Mutating a minibinder against an OB domain-containing protein

The target was an OB domain-containing protein from a marine sediment metagenome.

Target sequence: MVYQEVNPTTWTYEKEGDFVEGILIRVQSDIGINKAMLYTIETLEGVKDVWGATILDDRMALINVGDKIKITYKGKAKEAKKGKNPAKIFKVEVDKEPIPSTADQ

Starting binder: SDPVVEALYSSLPDGMYVEALEALVKVARADPKGDGEKALKTIAKKYKVSEMMIRSMFEAAKRKIAKLKAAQ

This is the structural model for those sequences.
Amino acid sequence: MVYQEVNPTTWTYEKEGDFVEGILIRVQSDIGINKAMLYTIETLEGVKDVWGATILDDRMALINVGDKIKITYKGKAKEAKKGKNPAKIFKVEVDKEPIPSTADQ
Amino acid sequence: SDPVVEALYSSLPDGMYVEALEALVKVARADPKGDGEKALKTIAKKYKVSEMMIRSMFEAAKRKIAKLKAAQ
């Protein structure tokens, strides 16, 4: 039996449709002078860190630590506000239990 | 242009200039086995980016460099 140190690796993405999914286990805020967010996700491939972005942060505000989630990169916005780079677009999905049928509980 | 920089460009965190990514990739290529500590602190200070974020992207760069090398 060999023990190895397990450290998060940063999730990187190149093209629309790239995704990471797993359990959100940690949210860190106000990192550095950029006040960046860092989301830590336990996946089947290991623990992944996801750096925040404007759209991602808005979506992640609805997510709780412990939720099973999937984050998908959707590319950059087609149009940007004047003088700014296009925003990175993300879709965030959370695994929710099915709503029980309306039969009496 | 550096294929590692191109591969990581979409992942560039908000607030990090591409010049910072280029600099940390250069450090990773120059010393693949090193942790880059002094150089990364200098880059973080120069481009006003947290050391955590620079370290994160440096390690991503090292992984991408290794992956591309293994594919040759």

All structures and binding effects here came from computation, not measurement.

The first variant combined Tyr9Leu and Ser50Ala. Binder Tyr9 grazed target Lys76, and loop residue Ser50 grazed target Ile31, Gly32 and Asn34. It was predicted to bind better and became the parent. Leu9 stayed near Lys76 and Ala50 near Ile31 and Gly32, contacts too faint to explain the gain.

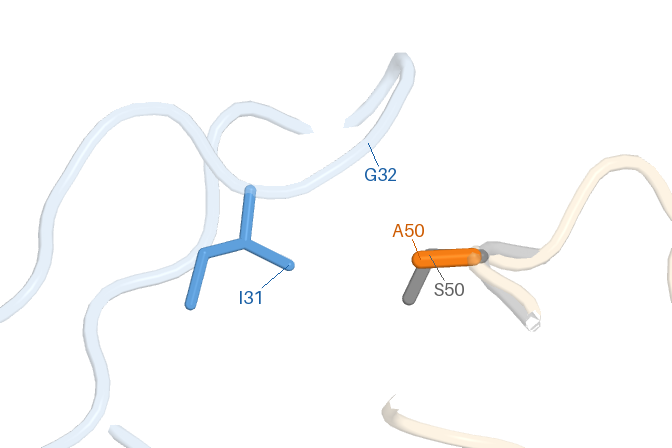
Ser50Ala beside target Ile31 and Gly32, with the old side chain gray, the new one orange and target residues blue. Here and below, any dashes link polar atoms that lie close in one sampled model; the description keeps to bonds found in a majority of the models.

Next came the reversion Leu9Tyr, with Ser10Asp and Lys67Glu. Ser10, in helix 1, rested against target Tyr13, Glu14 and Tyr73, while Lys67 had no lasting contact. Predicted binding improved, and all three were kept. Asp10 hydrogen-bonded to target Tyr73, formed a salt bridge with Lys76 and bonded through its backbone to Lys88. A carboxylate suits this lysine-bearing patch, though it was not tested alone.

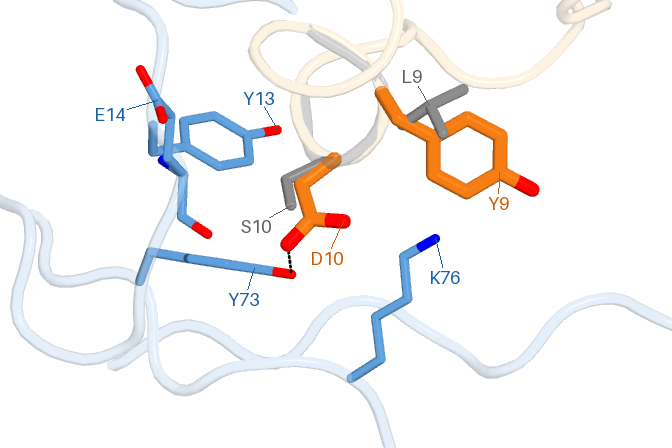
Ser10Asp and Leu9Tyr with target Tyr13, Glu14, Tyr73 and Lys76.

Ala7Asn, Met52Asn and Arg63Asn followed. Ala7 brushed target Tyr13 and Glu14. In helix 4, Met52 lay against target Ile31, Leu38 and Trp51, and Arg63 touched target Thr9 and hydrogen-bonded to the Thr10 backbone. The variant was predicted to bind far worse. Asn7 leaned on Glu14, but Asn52 only skimmed Ile31 and Trp51, and Asn63 disengaged. Asparagine was probably too short at both helix 4 sites, and too polar for the hydrophobic patch.

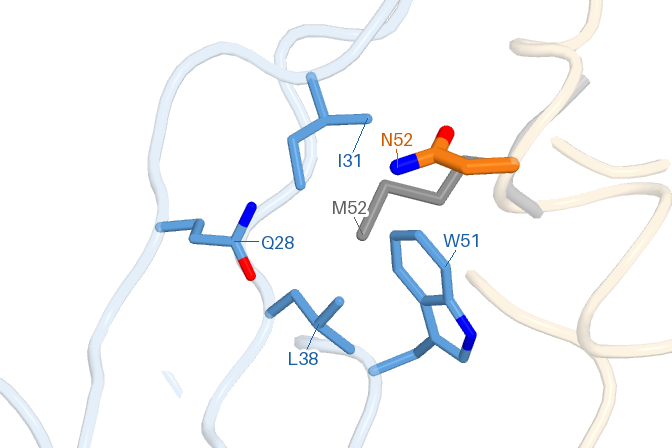
Met52Asn with target Ile31, Leu38 and Trp51.

Tyr17Pro, Lys33Glu and Ala61Val changed two loop residues and one in helix 4, none in steady contact with the target. This combination was predicted to bind better and became the parent. The new residues also stayed off the target. Binder Ser56 gained a backbone hydrogen bond to target Thr10, while binder Asp14 loosened from target Ala53 and Thr54, and binder Arg63 from target Thr9. The benefit may have been indirect, perhaps through a stiffer loop.

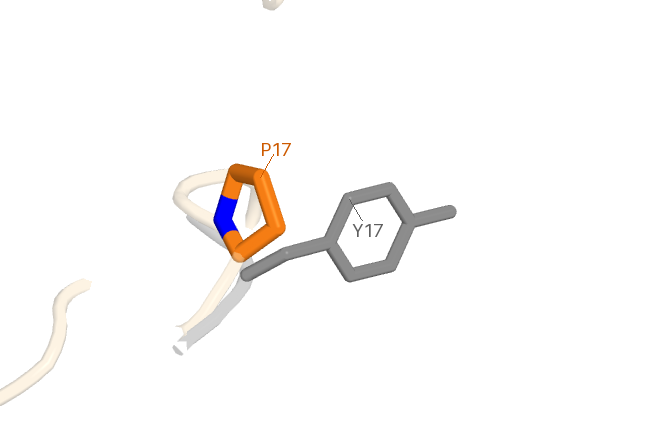
Tyr17Pro, with no target residue close enough to draw.

Ser11Thr was paired with Leu12Trp. Ser11 sat against target Thr12 and hydrogen-bonded to the Tyr13 backbone, while Leu12's backbone bonded to target Lys88. Predicted binding fell sharply. Both bonds survived, and Thr11 added packing against target Tyr13, so the contacts did not explain the loss.

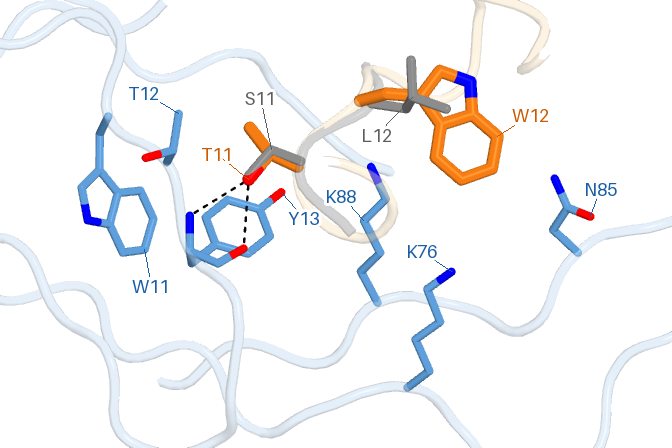
Ser11Thr and Leu12Trp near target Thr12, Tyr13 and Lys88.

Another variant carried Asp10Phe, Ser11Glu and Ala60Thr. Asp10 and Ser11 supplied polar links to target Tyr73, Lys76 and Tyr13, whereas Ala60 just reached target Thr10 and Thr12. It was predicted to bind much worse, and no reliable bound arrangement emerged. Larger side chains plausibly disrupted the polar network of helix 1.

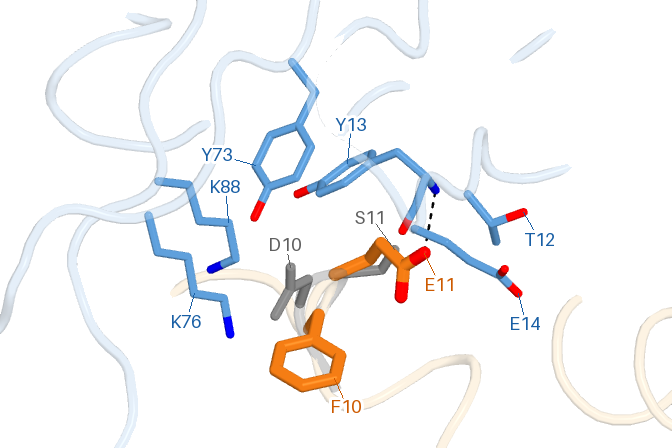
Asp10Phe and Ser11Glu near target Thr12, Tyr13, Tyr73 and Lys76.

Gly15Asn and Arg63His replaced a loop glycine that grazed target Asn34 and the arginine bonded to target Thr10. The pair was predicted to bind worse. Asn15 settled against Asn34, but His63 made no lasting contact, and binder Met52 left target Leu38. Histidine probably lacked arginine's reach.

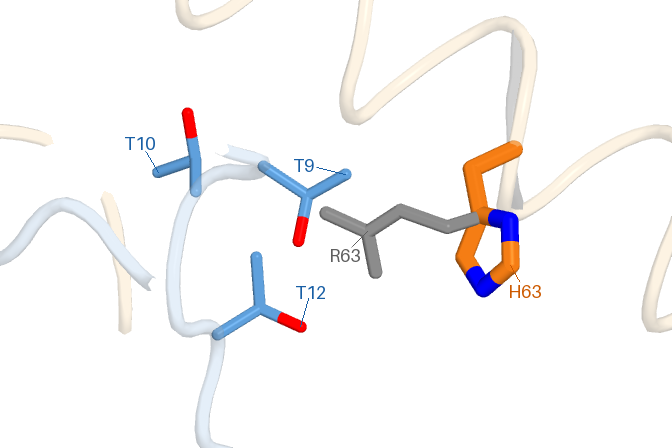
Arg63His with target Thr9, Thr10 and Thr12.

Met53Val, Arg63Ser and Lys64Trp all fell in helix 4, where Met53 rested on target Trp51, Arg63 bonded to target Thr10 and Lys64 brushed target Glu14. The prediction was for far worse binding, with no dependable placement on the target. Shortening positions 53 and 63 may have removed packing and a hydrogen bond together.

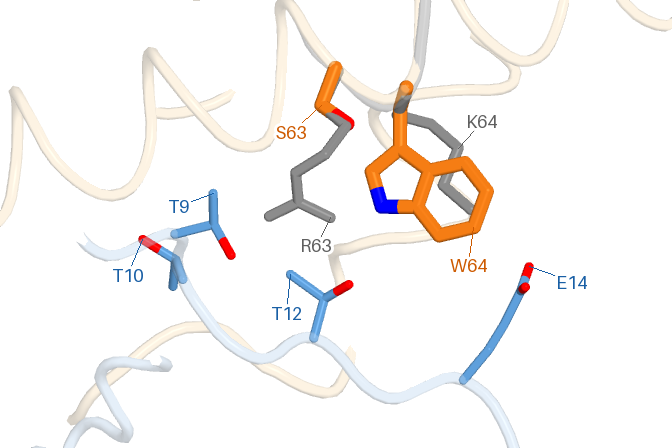
Lys64Trp and Arg63Ser laid onto the parent's pose, near target Thr9, Thr10, Thr12 and Glu14.

Ala7Val, Ser11Ile and Gly15Asn changed two lightly contacting residues and the serine bonded to target Tyr13. This variant was predicted to bind far worse. Val7 met target Glu14 and Asn15 met target Asn34, but Ile11 lay against target Thr12 and Tyr13 without the hydrogen bond. Binder Asp10 also lost its hold on target Tyr13 and Tyr73. Together with the threonine result, this suggested that position 11 tolerated extra bulk poorly.

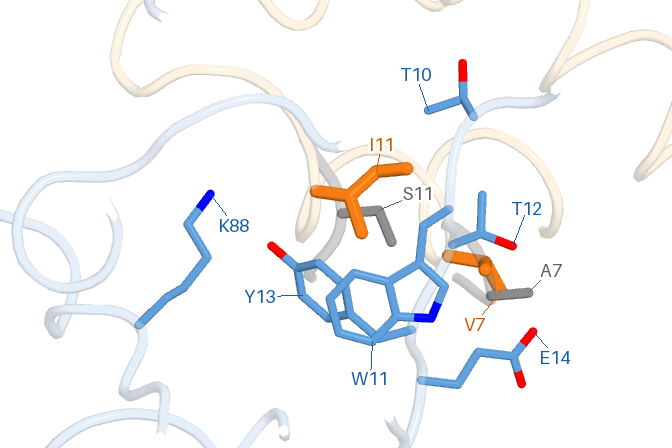
Ser11Ile and Ala7Val near target Thr12, Tyr13 and Glu14.

Leu21Phe and Glu22Lys in helix 2, with Gly36Ala in a loop, altered residues outside the interface. Predicted binding was about the same, and the parent was retained. The new side chains stayed off the target too. Binder Gly15 gained a backbone bond to target Asn34 while binder Met52 lost target Leu38, possibly an even trade.

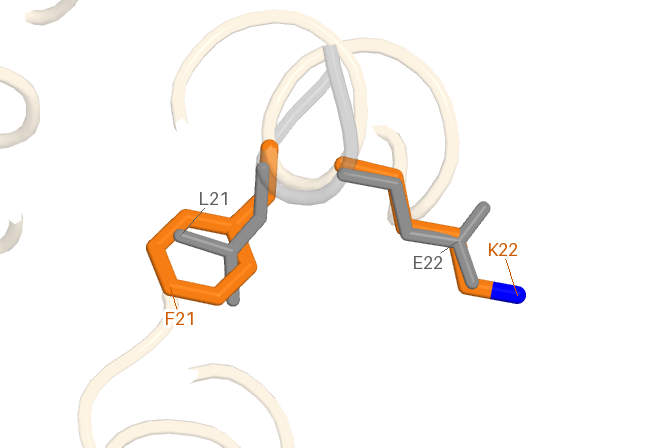
Leu21Phe and Glu22Lys, with no target residue near enough to show.

Met57Trp, Ala60Val and Arg63Lys came next. Met57 and Ala60 lightly touched target Thr10, whose backbone Arg63 bonded. The result was predicted to bind much worse. Trp57 and Val60 both pressed against target Thr10 and Thr12, and Trp57 reached target Trp51. However, Lys63 disengaged, binder Leu8 left target Thr12, and binder Asp10 lost its Tyr13 packing and Tyr73 bond. Added bulk on helix 4 may have displaced helix 1.

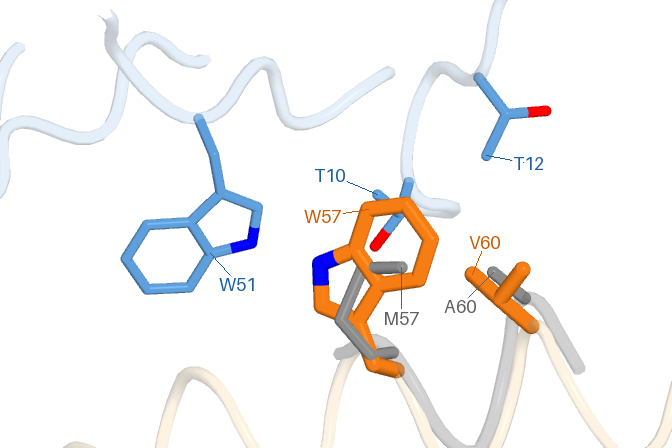
Met57Trp and Ala60Val with target Thr10, Thr12 and Trp51.

Asp10Asn and Met53Gln put amides in place of the partners of target Lys76 and Trp51, respectively. Predicted binding was far worse. Asn10 stayed against target Tyr13 and Tyr73 and bonded to the Glu14 backbone, but lost the salt bridge and the bonds to Tyr73 and Lys88. Gln53 still lay on Trp51. The missing charge, a more polar neighbor for the tryptophan, or both could have been responsible.

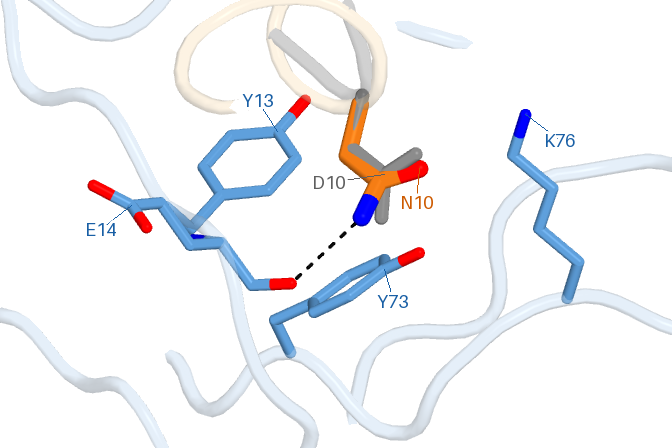
Asp10Asn with target Tyr13, Glu14, Tyr73 and Lys76.

Leu8His, Asp10Thr and Arg63Ile replaced the leucine on target Thr12, the salt-bridging aspartate and the arginine at target Thr10. The variant was predicted to bind worse. His8 kept the Thr12 contact, binder Thr10 lay against target Tyr13, Glu14 and Tyr73, and Ile63 touched target Thr9. The polar links from binder positions 10, 11 and 63 were gone, and packing apparently could not compensate.

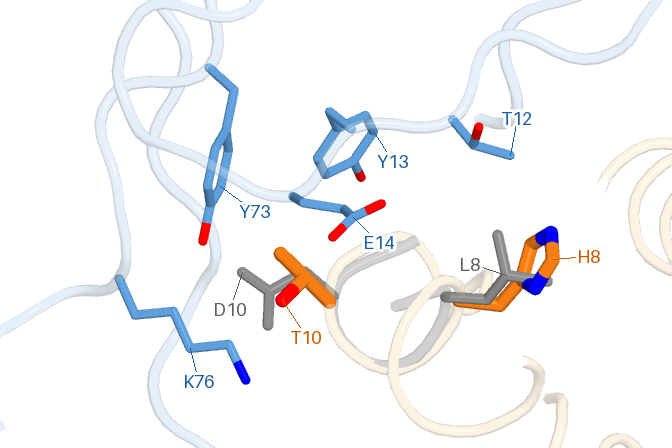
Asp10Thr and Leu8His near target Thr12, Tyr13, Tyr73 and Lys76.

Ala7Val, Met53Ala and Lys64Tyr changed the methionine on target Trp51 and two residues bordering target Glu14. Much worse binding was predicted, and the binder's position became uncertain. Alanine probably covered the tryptophan poorly, although the other mutations could have contributed.

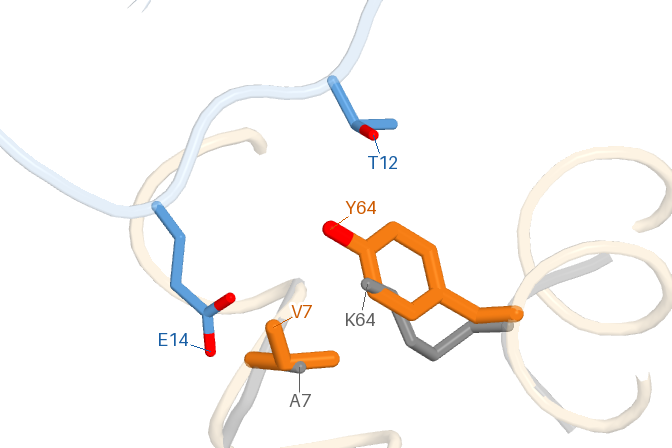
Lys64Tyr and Ala7Val laid onto the parent's pose, beside target Thr12 and Glu14.

Leu12Pro, Pro13Leu and Met53Gln were tried together. Leu12's backbone bonded to target Lys88, and both Pro13 and Met53 rested on target Trp51. This variant was predicted to bind far worse and could not be placed reliably. Moving the proline may have reshaped the loop serving both target residues.

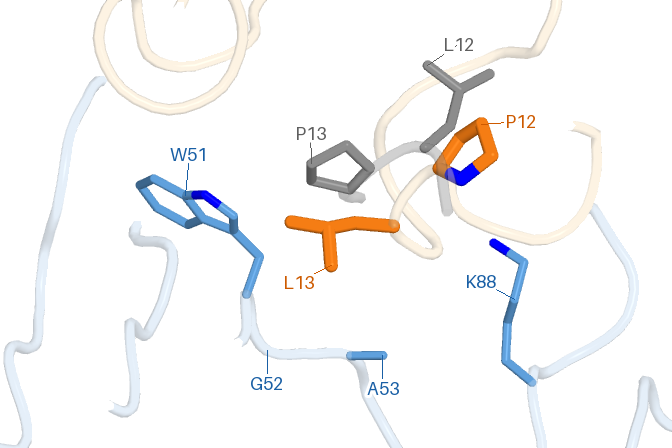
Pro13Leu and Leu12Pro near target Trp51, Ala53 and Lys88.

Leu12Gln and Asp14Met changed the same loop, alongside Ser56Leu in helix 4. Asp14 lightly touched target Asn34, Ala53, Thr54 and Lys88, while Ser56 nestled against target Trp51 and hydrogen-bonded to it and to Thr10. Predicted binding dropped steeply, leaving no trustworthy complex. Leucine has no hydroxyl for those bonds and may also have crowded the site.

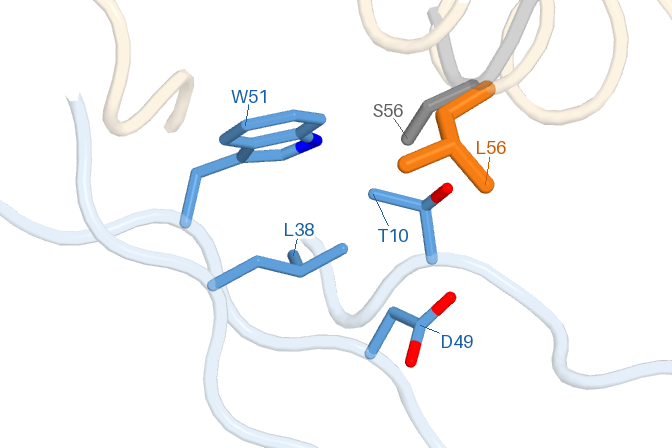
Ser56Leu laid onto the parent's pose, among target Thr10, Leu38, Asp49 and Trp51.

The best design was the fourth variant, carrying Ser10Asp, Tyr17Pro, Lys33Glu, Ser50Ala, Ala61Val and Lys67Glu. It was predicted to bind far better than the start, with a confidently modelled interface.

Final binder: SDPVVEALYDSLPDGMPVEALEALVKVARADPEGDGEKALKTIAKKYKVAEMMIRSMFEAVKRKIAELKAAQ

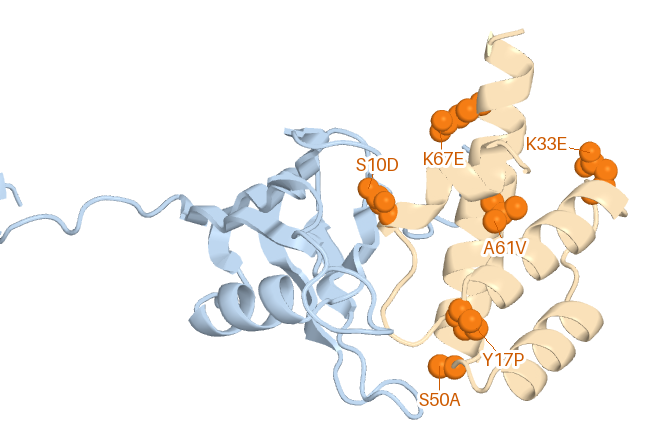
The final complex, with the target pale blue, the binder pale orange and side chains that differ from the start as orange spheres.

Overall, the predictions favored a polar anchor on helix 1: aspartate at binder position 10 for target Tyr73 and Lys76, and a small serine at 11 for the target's Tyr13 backbone. Beside them, binder Leu8 met target Thr12, and Leu12's backbone met target Lys88. Around target Trp51, they favored the binder's nonpolar Pro13, Met52 and Met53, plus the small, hydrogen-bonding Ser56. The long, charged binder residues Glu59 and Arg63 reached the target's Thr10 backbone.

Because mutations came in groups, single-position lessons remained inferences. Still, predicted binding suffered whenever a variant removed the charge at 10, enlarged 11 or 56, shortened either interface methionine or made it polar, or replaced Arg63. Extra packing was a poor trade when it cost the hydrogen bonds and salt bridge.